# A helical minibinder against a ribosome hibernation promoting factor

The starting design was a 74-residue helical minibinder that laid two helices against a β-sheet of its target, the ribosome hibernation promoting factor from Acidobacteriota.

Target: MKIDFTGRGFEITPSIRSHTQAKLERLLKHLDGIQDVTVVFSVEKYRQKCEINFLSSKHSFHGAEETDDMLASIDGVIEKLEKQARKLKTKRVTSKRKGQETIRVNGETALTGSSEPEIRIIHTKPNEIKPMTVEEAVEQLQKSSHEFLVFQNSESDRLGVVFKRKDGHYGFVEDRA

Starting design: GFRRVLEQIKEQFPDNPEIVELVEDVERAKDDKEIKRKLREYLRSLDGGSSSARLIRIIILLLLEVIEEEEEEQ

This is the structural model for those sequences.
Amino acid sequence: MKIDFTGRGFEITPSIRSHTQAKLERLLKHLDGIQDVTVVFSVEKYRQKCEINFLSSKHSFHGAEETDDMLASIDGVIEKLEKQARKLKTKRVTSKRKGQETIRVNGETALTGSSEPEIRIIHTKPNEIKPMTVEEAVEQLQKSSHEFLVFQNSESDRLGVVFKRKDGHYGFVEDRA
Amino acid sequence: GFRRVLEQIKEQFPDNPEIVELVEDVERAKDDKEIKRKLREYLRSLDGGSSSARLIRIIILLLLEVIEEEEEEQ
């Protein structure tokens, strides 16, 4: 089983790697068709976050936990993934739609009092609408096979989209503030 | 074209149920006139304040620009 570890502002020691891998392997042995297991550790000031993503047969799993201690974050996210896996076994009969199936459960991420009490399974595809200028967005779109690029306009701080026109020019639309 | 833009929107925002519903509703439309009418109705019904509404509005504006360009070719 291949597990990809990434550290962002965090040094992944052999101890952290072994701890995480052992717990993940114990969890994953009860699941079928495990692929694309990724673990991301990140640190920002006092917050130490562990995010884990993997695929199981037709389901994608995501867990994230953020505390002041990375080992606690690792243990917390693995516990969330265990709950996620158990819930999947009871729900599989209703999951017959085309496309990728994502299990969404309202979750607790140590947010403010407006947080929902349920555990939330959040799909972590990069939800990055990247800040850039209109010129940079056009340049990136020119090199892309995509027909459009949604971006955050760094000059206006507004959401915008550039797109390829059939006449060979580029269109730009920006959201109102 | 327009159909390719729809496909790419679904690829880029698969976890946004409002965007997926918008694209599927547009895919069910019978002709470009109905598509434009639906898109304009969505645009009028959006509140302007949330980050989710802003993303959906940009997507609608994009689709309107693309479909109007295709009509000029017909």

Binder helix 1 gathered around the target's E147 and F148. Helix 4 crossed a hydrophobic patch formed by target L159, V161, F163 and V173, with target D175 at one end and R165 and K166 at the other. All structures and binding effects here were computational judgments drawn from a predicted interface, not measurements. Each mutant was made from, and compared with, the best design so far, called the template.

## Helix 4 and the target sheet

R54A+E65K+E73A ranked about level with the template and was not kept. The alanines gave up most of the contact with target D175 at position 54 and a salt bridge to target K166 at position 73. Binder K65 lay against target F163 and V173 as the glutamate had, suggesting that this contact used the side chain's hydrocarbon stem more than its charge.

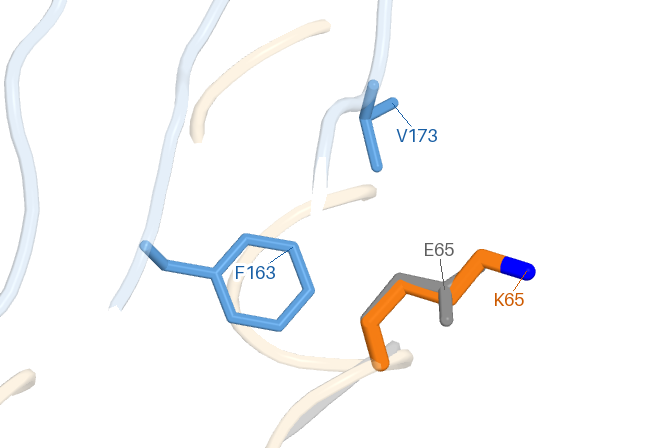
E65K beside target F163 and V173, with the old side chain gray, the new one orange and target residues blue. Throughout, dashed lines are the polar contacts of just the one model drawn; only those that persist from model to model count as bonds in the text.

R54Y+R57K+E69K was predicted to diminish binding. Binder K57 preserved the salt bridge to target D175, while Y54 moved from that aspartate to target L159, which binder L55 no longer touched. Binder K69 lost a hydrogen bond to the backbone of target K166 and brought positive charge near target R165, a plausible source of repulsion.

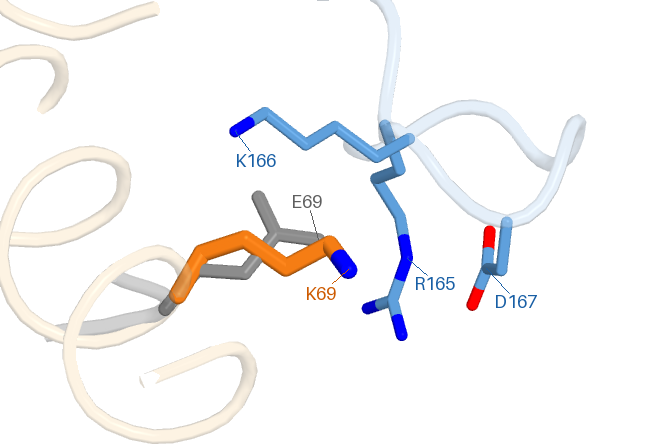
E69K near target R165, K166 and D167.

The mutations V5T+P14A+E69L were predicted to be harmless, though no improvement. Binder T5 held on to target F148 but not E147, and position 14 had little contact to lose. Leucine at 69 also gave up the backbone hydrogen bond, but rested on target F163 and R165, where uncharged packing may have compensated.

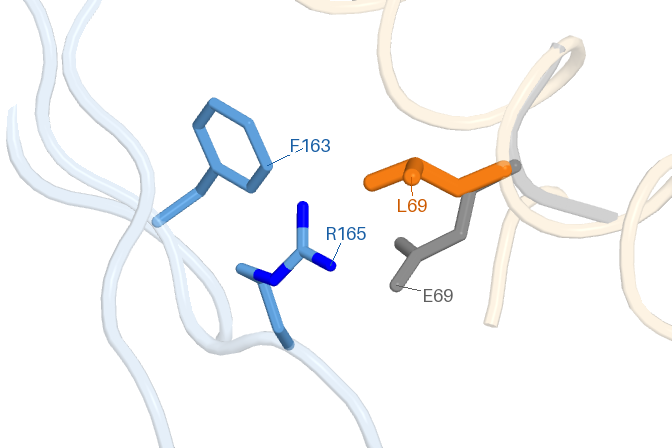
E69L with target F163 and R165.

I58M+E65R+E73A ranked far lower. Binder I58 had nestled between two target strands, touching L159 to V161 and V173 to D175. Methionine reached the same residues, so the contacts alone did not explain the drop, although a longer, more flexible chain may have fitted less well. Binder R65 also lost target V173. E73A, tolerated earlier, seemed the least likely cause.

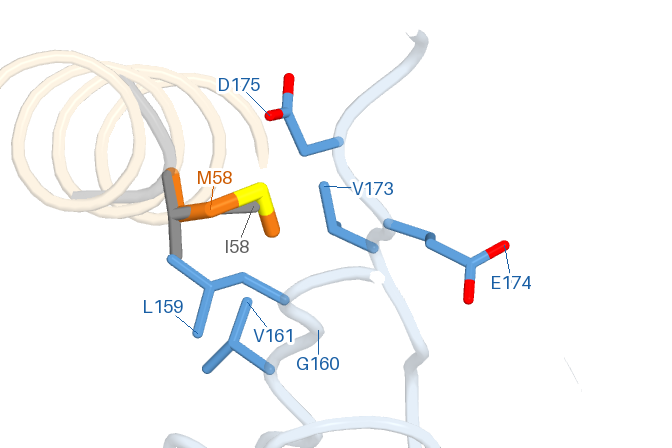
I58M among target L159, G160, V161, V173, E174 and D175.

For F13M+R54I+L55I, the predicted effect was harmful. Both isoleucines found nonpolar company at target L159, and binder I55 also reached target V150. However, binder M13 lacked the phenylalanine's contact with V150, and Q12 came away from target F148. The new packing apparently did not make up for the losses near the end of helix 1.

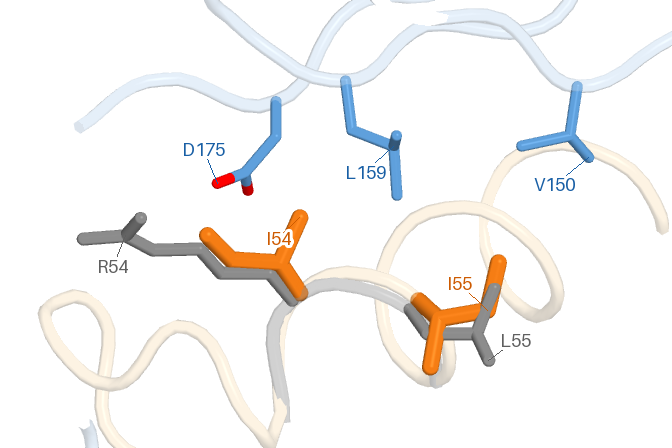
L55I and R54I beside target V150, L159 and D175.

D15Q+N16E+I58R was predicted to diminish binding sharply. The mutant could not be placed reliably on the target, so its contacts were unknown. Binder positions 15 and 16 had contributed almost nothing to the interface, making the large, charged arginine in the mostly nonpolar site at 58 the likeliest cause.

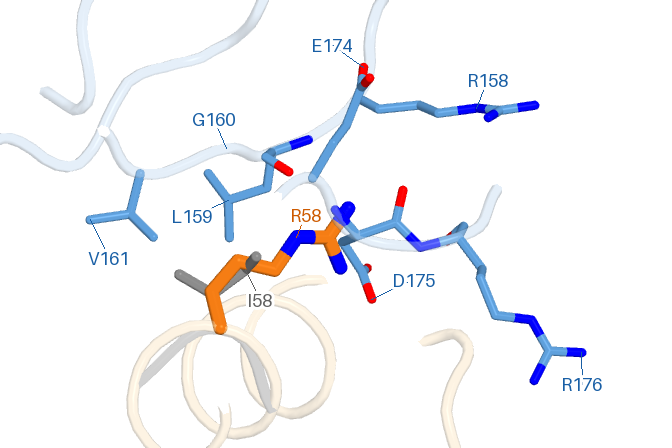
I58R overlaid on the template's pose, near target L159, V161, E174 and D175.

R57P+I58V+L62F ranked lower than the template. Binder V58 and F62 kept their hydrophobic partners, but P57 lost the salt bridge to target D175, and binder L61 left target V173. Proline, which lacks the amide hydrogen used in helical hydrogen bonds, may also have distorted helix 4.

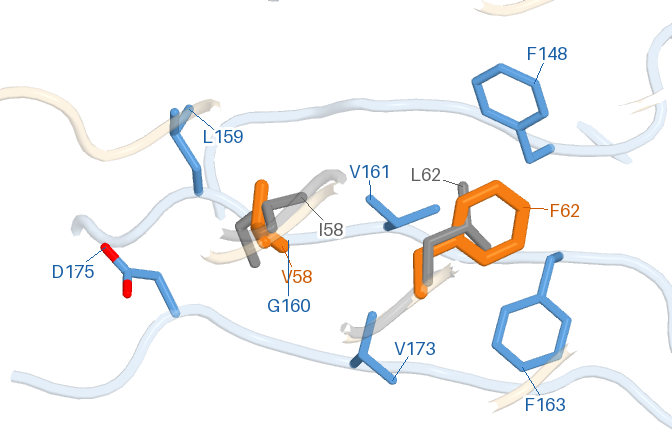
I58V and L62F against target F148, L159, V161, F163 and V173.

R4F+F13H+L62F was predicted to be harmful. Removing binder R4 cost a salt bridge to target E147 and a hydrogen bond to the backbone of target S145, while H13 let go of target V150. Binder F62 again touched the leucine's partners, and again L61 lost target V173, hinting that the bulkier ring nudged the helix out of position.

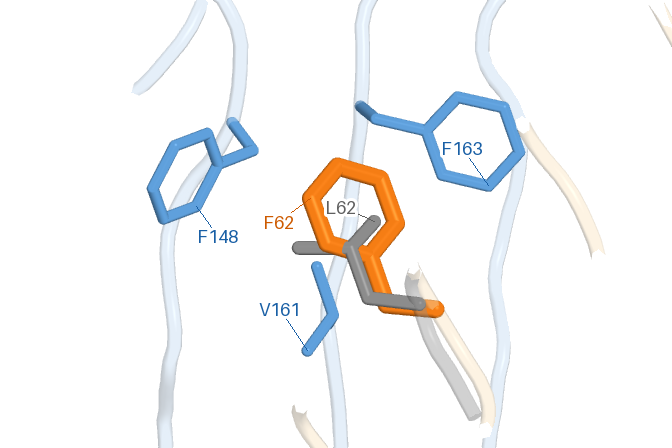
L62F with target F148, V161 and F163.

With R57H+E69R+E70M, the design ranked lower. Histidine replaced the salt bridge to target D175 with a hydrogen bond, and binder M70 found no lasting partner. Like lysine before it, arginine at 69 lost the bond to the target's K166 backbone and faced target R165, probably unfavorably.

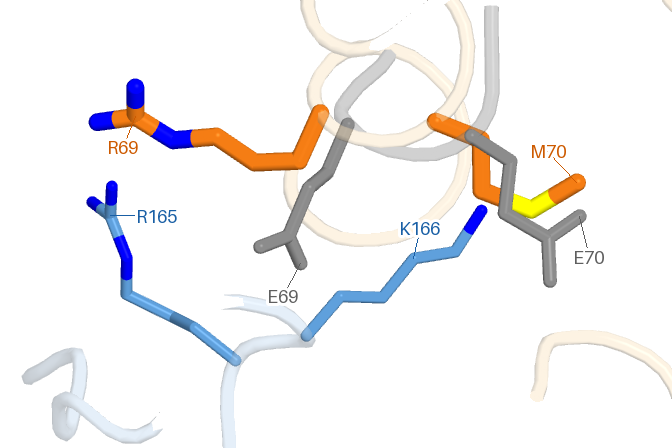
E69R and E70M near target R165 and K166.

I58V+I59M+E73H was predicted to boost binding and became the template. The smaller valine retained target L159, V161 and D175, while H73 gave up the salt bridge to target K166. Binder I59 had only grazed target V150, but methionine reached the ring of target F148, a favorable kind of partner for its sulfur-containing chain. That contact may have driven the gain, though no mutant isolated it.

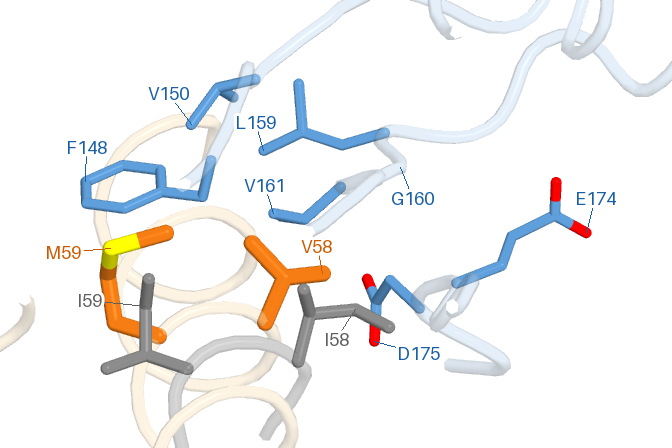
I58V and I59M among target F148, V150, L159, V161 and D175.

## Helix 1 and the basic edge

On the new template, V5Q+V20L+E69R was predicted to diminish binding. Polar Q5 scarcely met target E147 and F148, where valine had packed, and binder position 20 stayed outside the interface. Arginine at 69 once more exchanged a backbone hydrogen bond for likely repulsion from target R165.

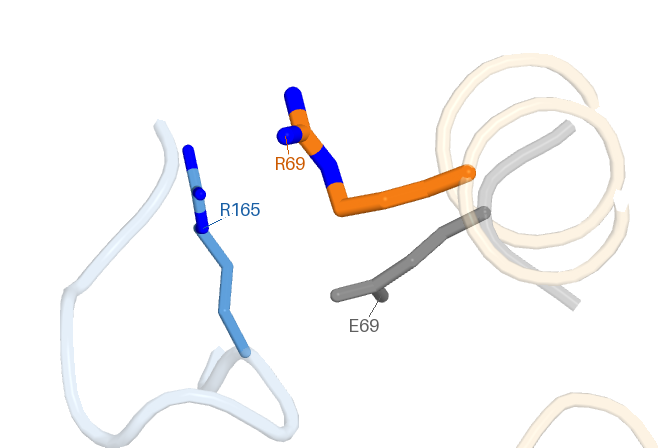
E69R beside target R165.

L55V+R57S+E69V ranked much lower. Binder V55 still touched target L159, but short, neutral S57 could not form the salt bridge to target D175. Binder V69 lost the hydrogen bond to target K166, and E70 lost a salt bridge to the same lysine. Releasing polar contacts at both ends of helix 4 may account for the size of the drop.

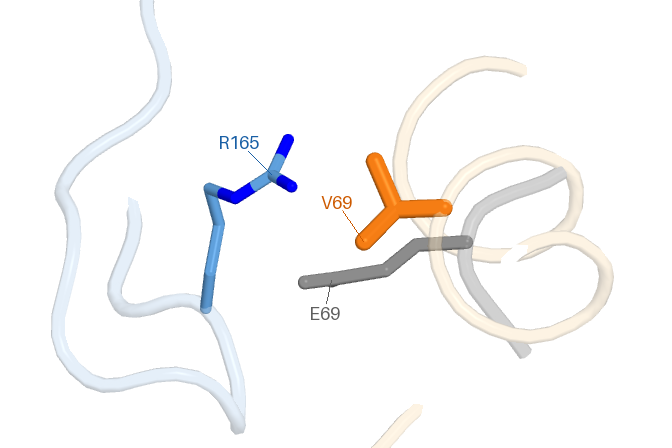
E69V next to target R165.

The combination D15R+P17D+L62R was predicted to be very harmful, and no dependable binding arrangement emerged. Binder D15 and P17 had been peripheral, whereas L62 had sat among target F148, V161 and F163. Arginine would probably have had to shed water there without finding an opposite charge.

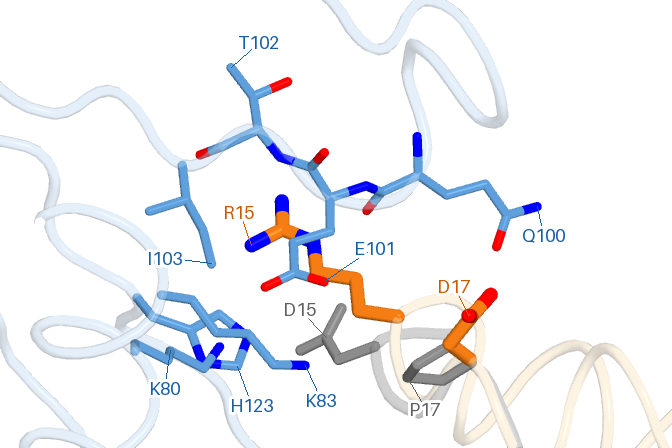
D15R and P17D overlaid on the template's pose, with target residues including K80, K83, E101 and H123.

Q8E+Q12K+E69D ranked higher, and all three mutations were carried forward. Binder E8 and K12 kept the contacts of the glutamines they replaced, including those with target F148. The clearer change lay at 69, where the shorter aspartate kept the hydrogen bond to target K166, gained a salt bridge to target R165 and no longer crowded the target's acidic D167. Binder E72 also paired with R165, although E70 lost its bridge to K166. Better charge matching was a reasonable explanation.

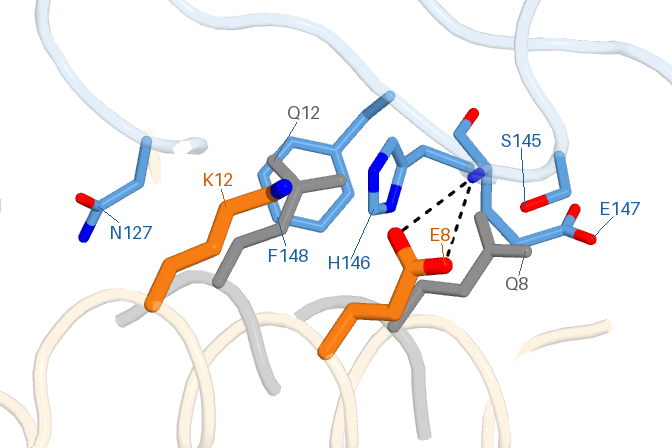
Q8E and Q12K near target N127, H146, E147 and F148.

## Helix 2 and the target's N-terminal strands

I9A+E18R+E21M left the ranking essentially unchanged, and the template stayed. Neither binder glutamate had engaged the target. Now R18 hydrogen-bonded to target T6 and lay against T38, while M21 met target R8 and E51. Meanwhile, binder A9 barely reached target F148, a loss that may have offset the added surface.

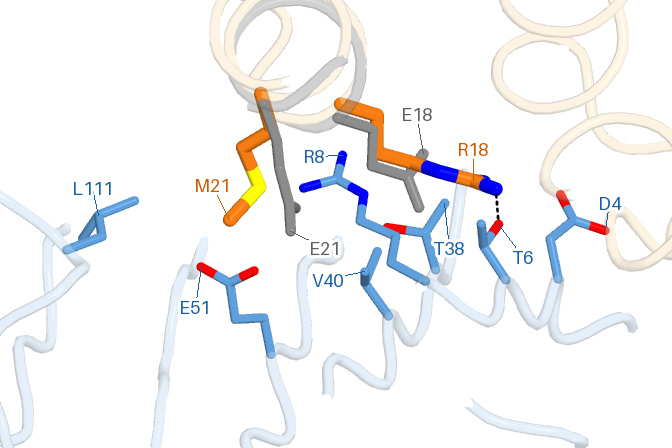
E18R and E21M with target T6, R8, T38, V40 and E51.

E18R+E21M+G49N was predicted to be helpful and was kept. Binder R18 again met target T6 and T38, M21 lay on target R8, and both reached target V40. Binder N49 only brushed the target, but D25 and D47 gained salt bridges to target R8 and R17, respectively, and S50 hydrogen-bonded to target D4. The advantage over the preceding mutant could have come from retaining I9, from G49N, or from both.

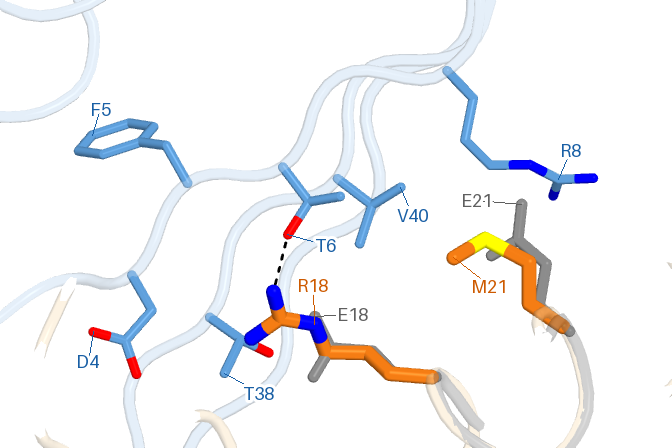
E18R and E21M with target D4, T6, R8, T38 and V40.

## The assembled interface

That last mutant was the best design overall. It carried Q8E+Q12K+E18R+E21M+G49N+I58V+I59M+E69D+E73H, ranked far higher than the start and had a confidently predicted interface.

Final design: GFRRVLEEIKEKFPDNPRIVMLVEDVERAKDDKEIKRKLREYLRSLDGNSSSARLIRVMILLLLEVIEDEEEHQ

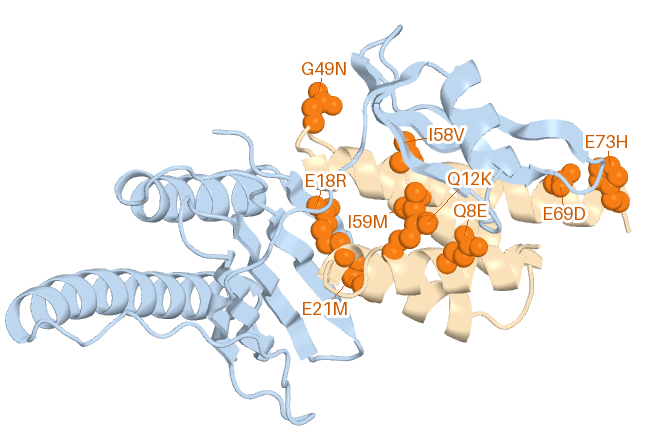
The final complex, with the target pale blue, the binder pale orange and side chains that differ from the start as orange spheres.

The predictions favored a nonpolar core over target F148, L159, V161, F163 and V173. On the binder, this meant valine or isoleucine at 58, methionine at 59 and leucine at 55, 61 and 62, with V5 and I9 covering F148 from helix 1. Every mutant with methionine or arginine at 58, phenylalanine or arginine at 62, or a replacement for F13 ranked lower, though always alongside other mutations.

Around that core, the predictions favored matched charges: binder R57 for target D175, and aspartate at 69 for target R165 and the K166 backbone. They argued against replacing R57 or putting a positive charge at 69, whereas the salt bridge from binder position 73 appeared dispensable. With the core intact, they also favored reaching the target's N-terminal strands, using the long side chains of binder R18 and M21 and acidic partners for target R8 and R17.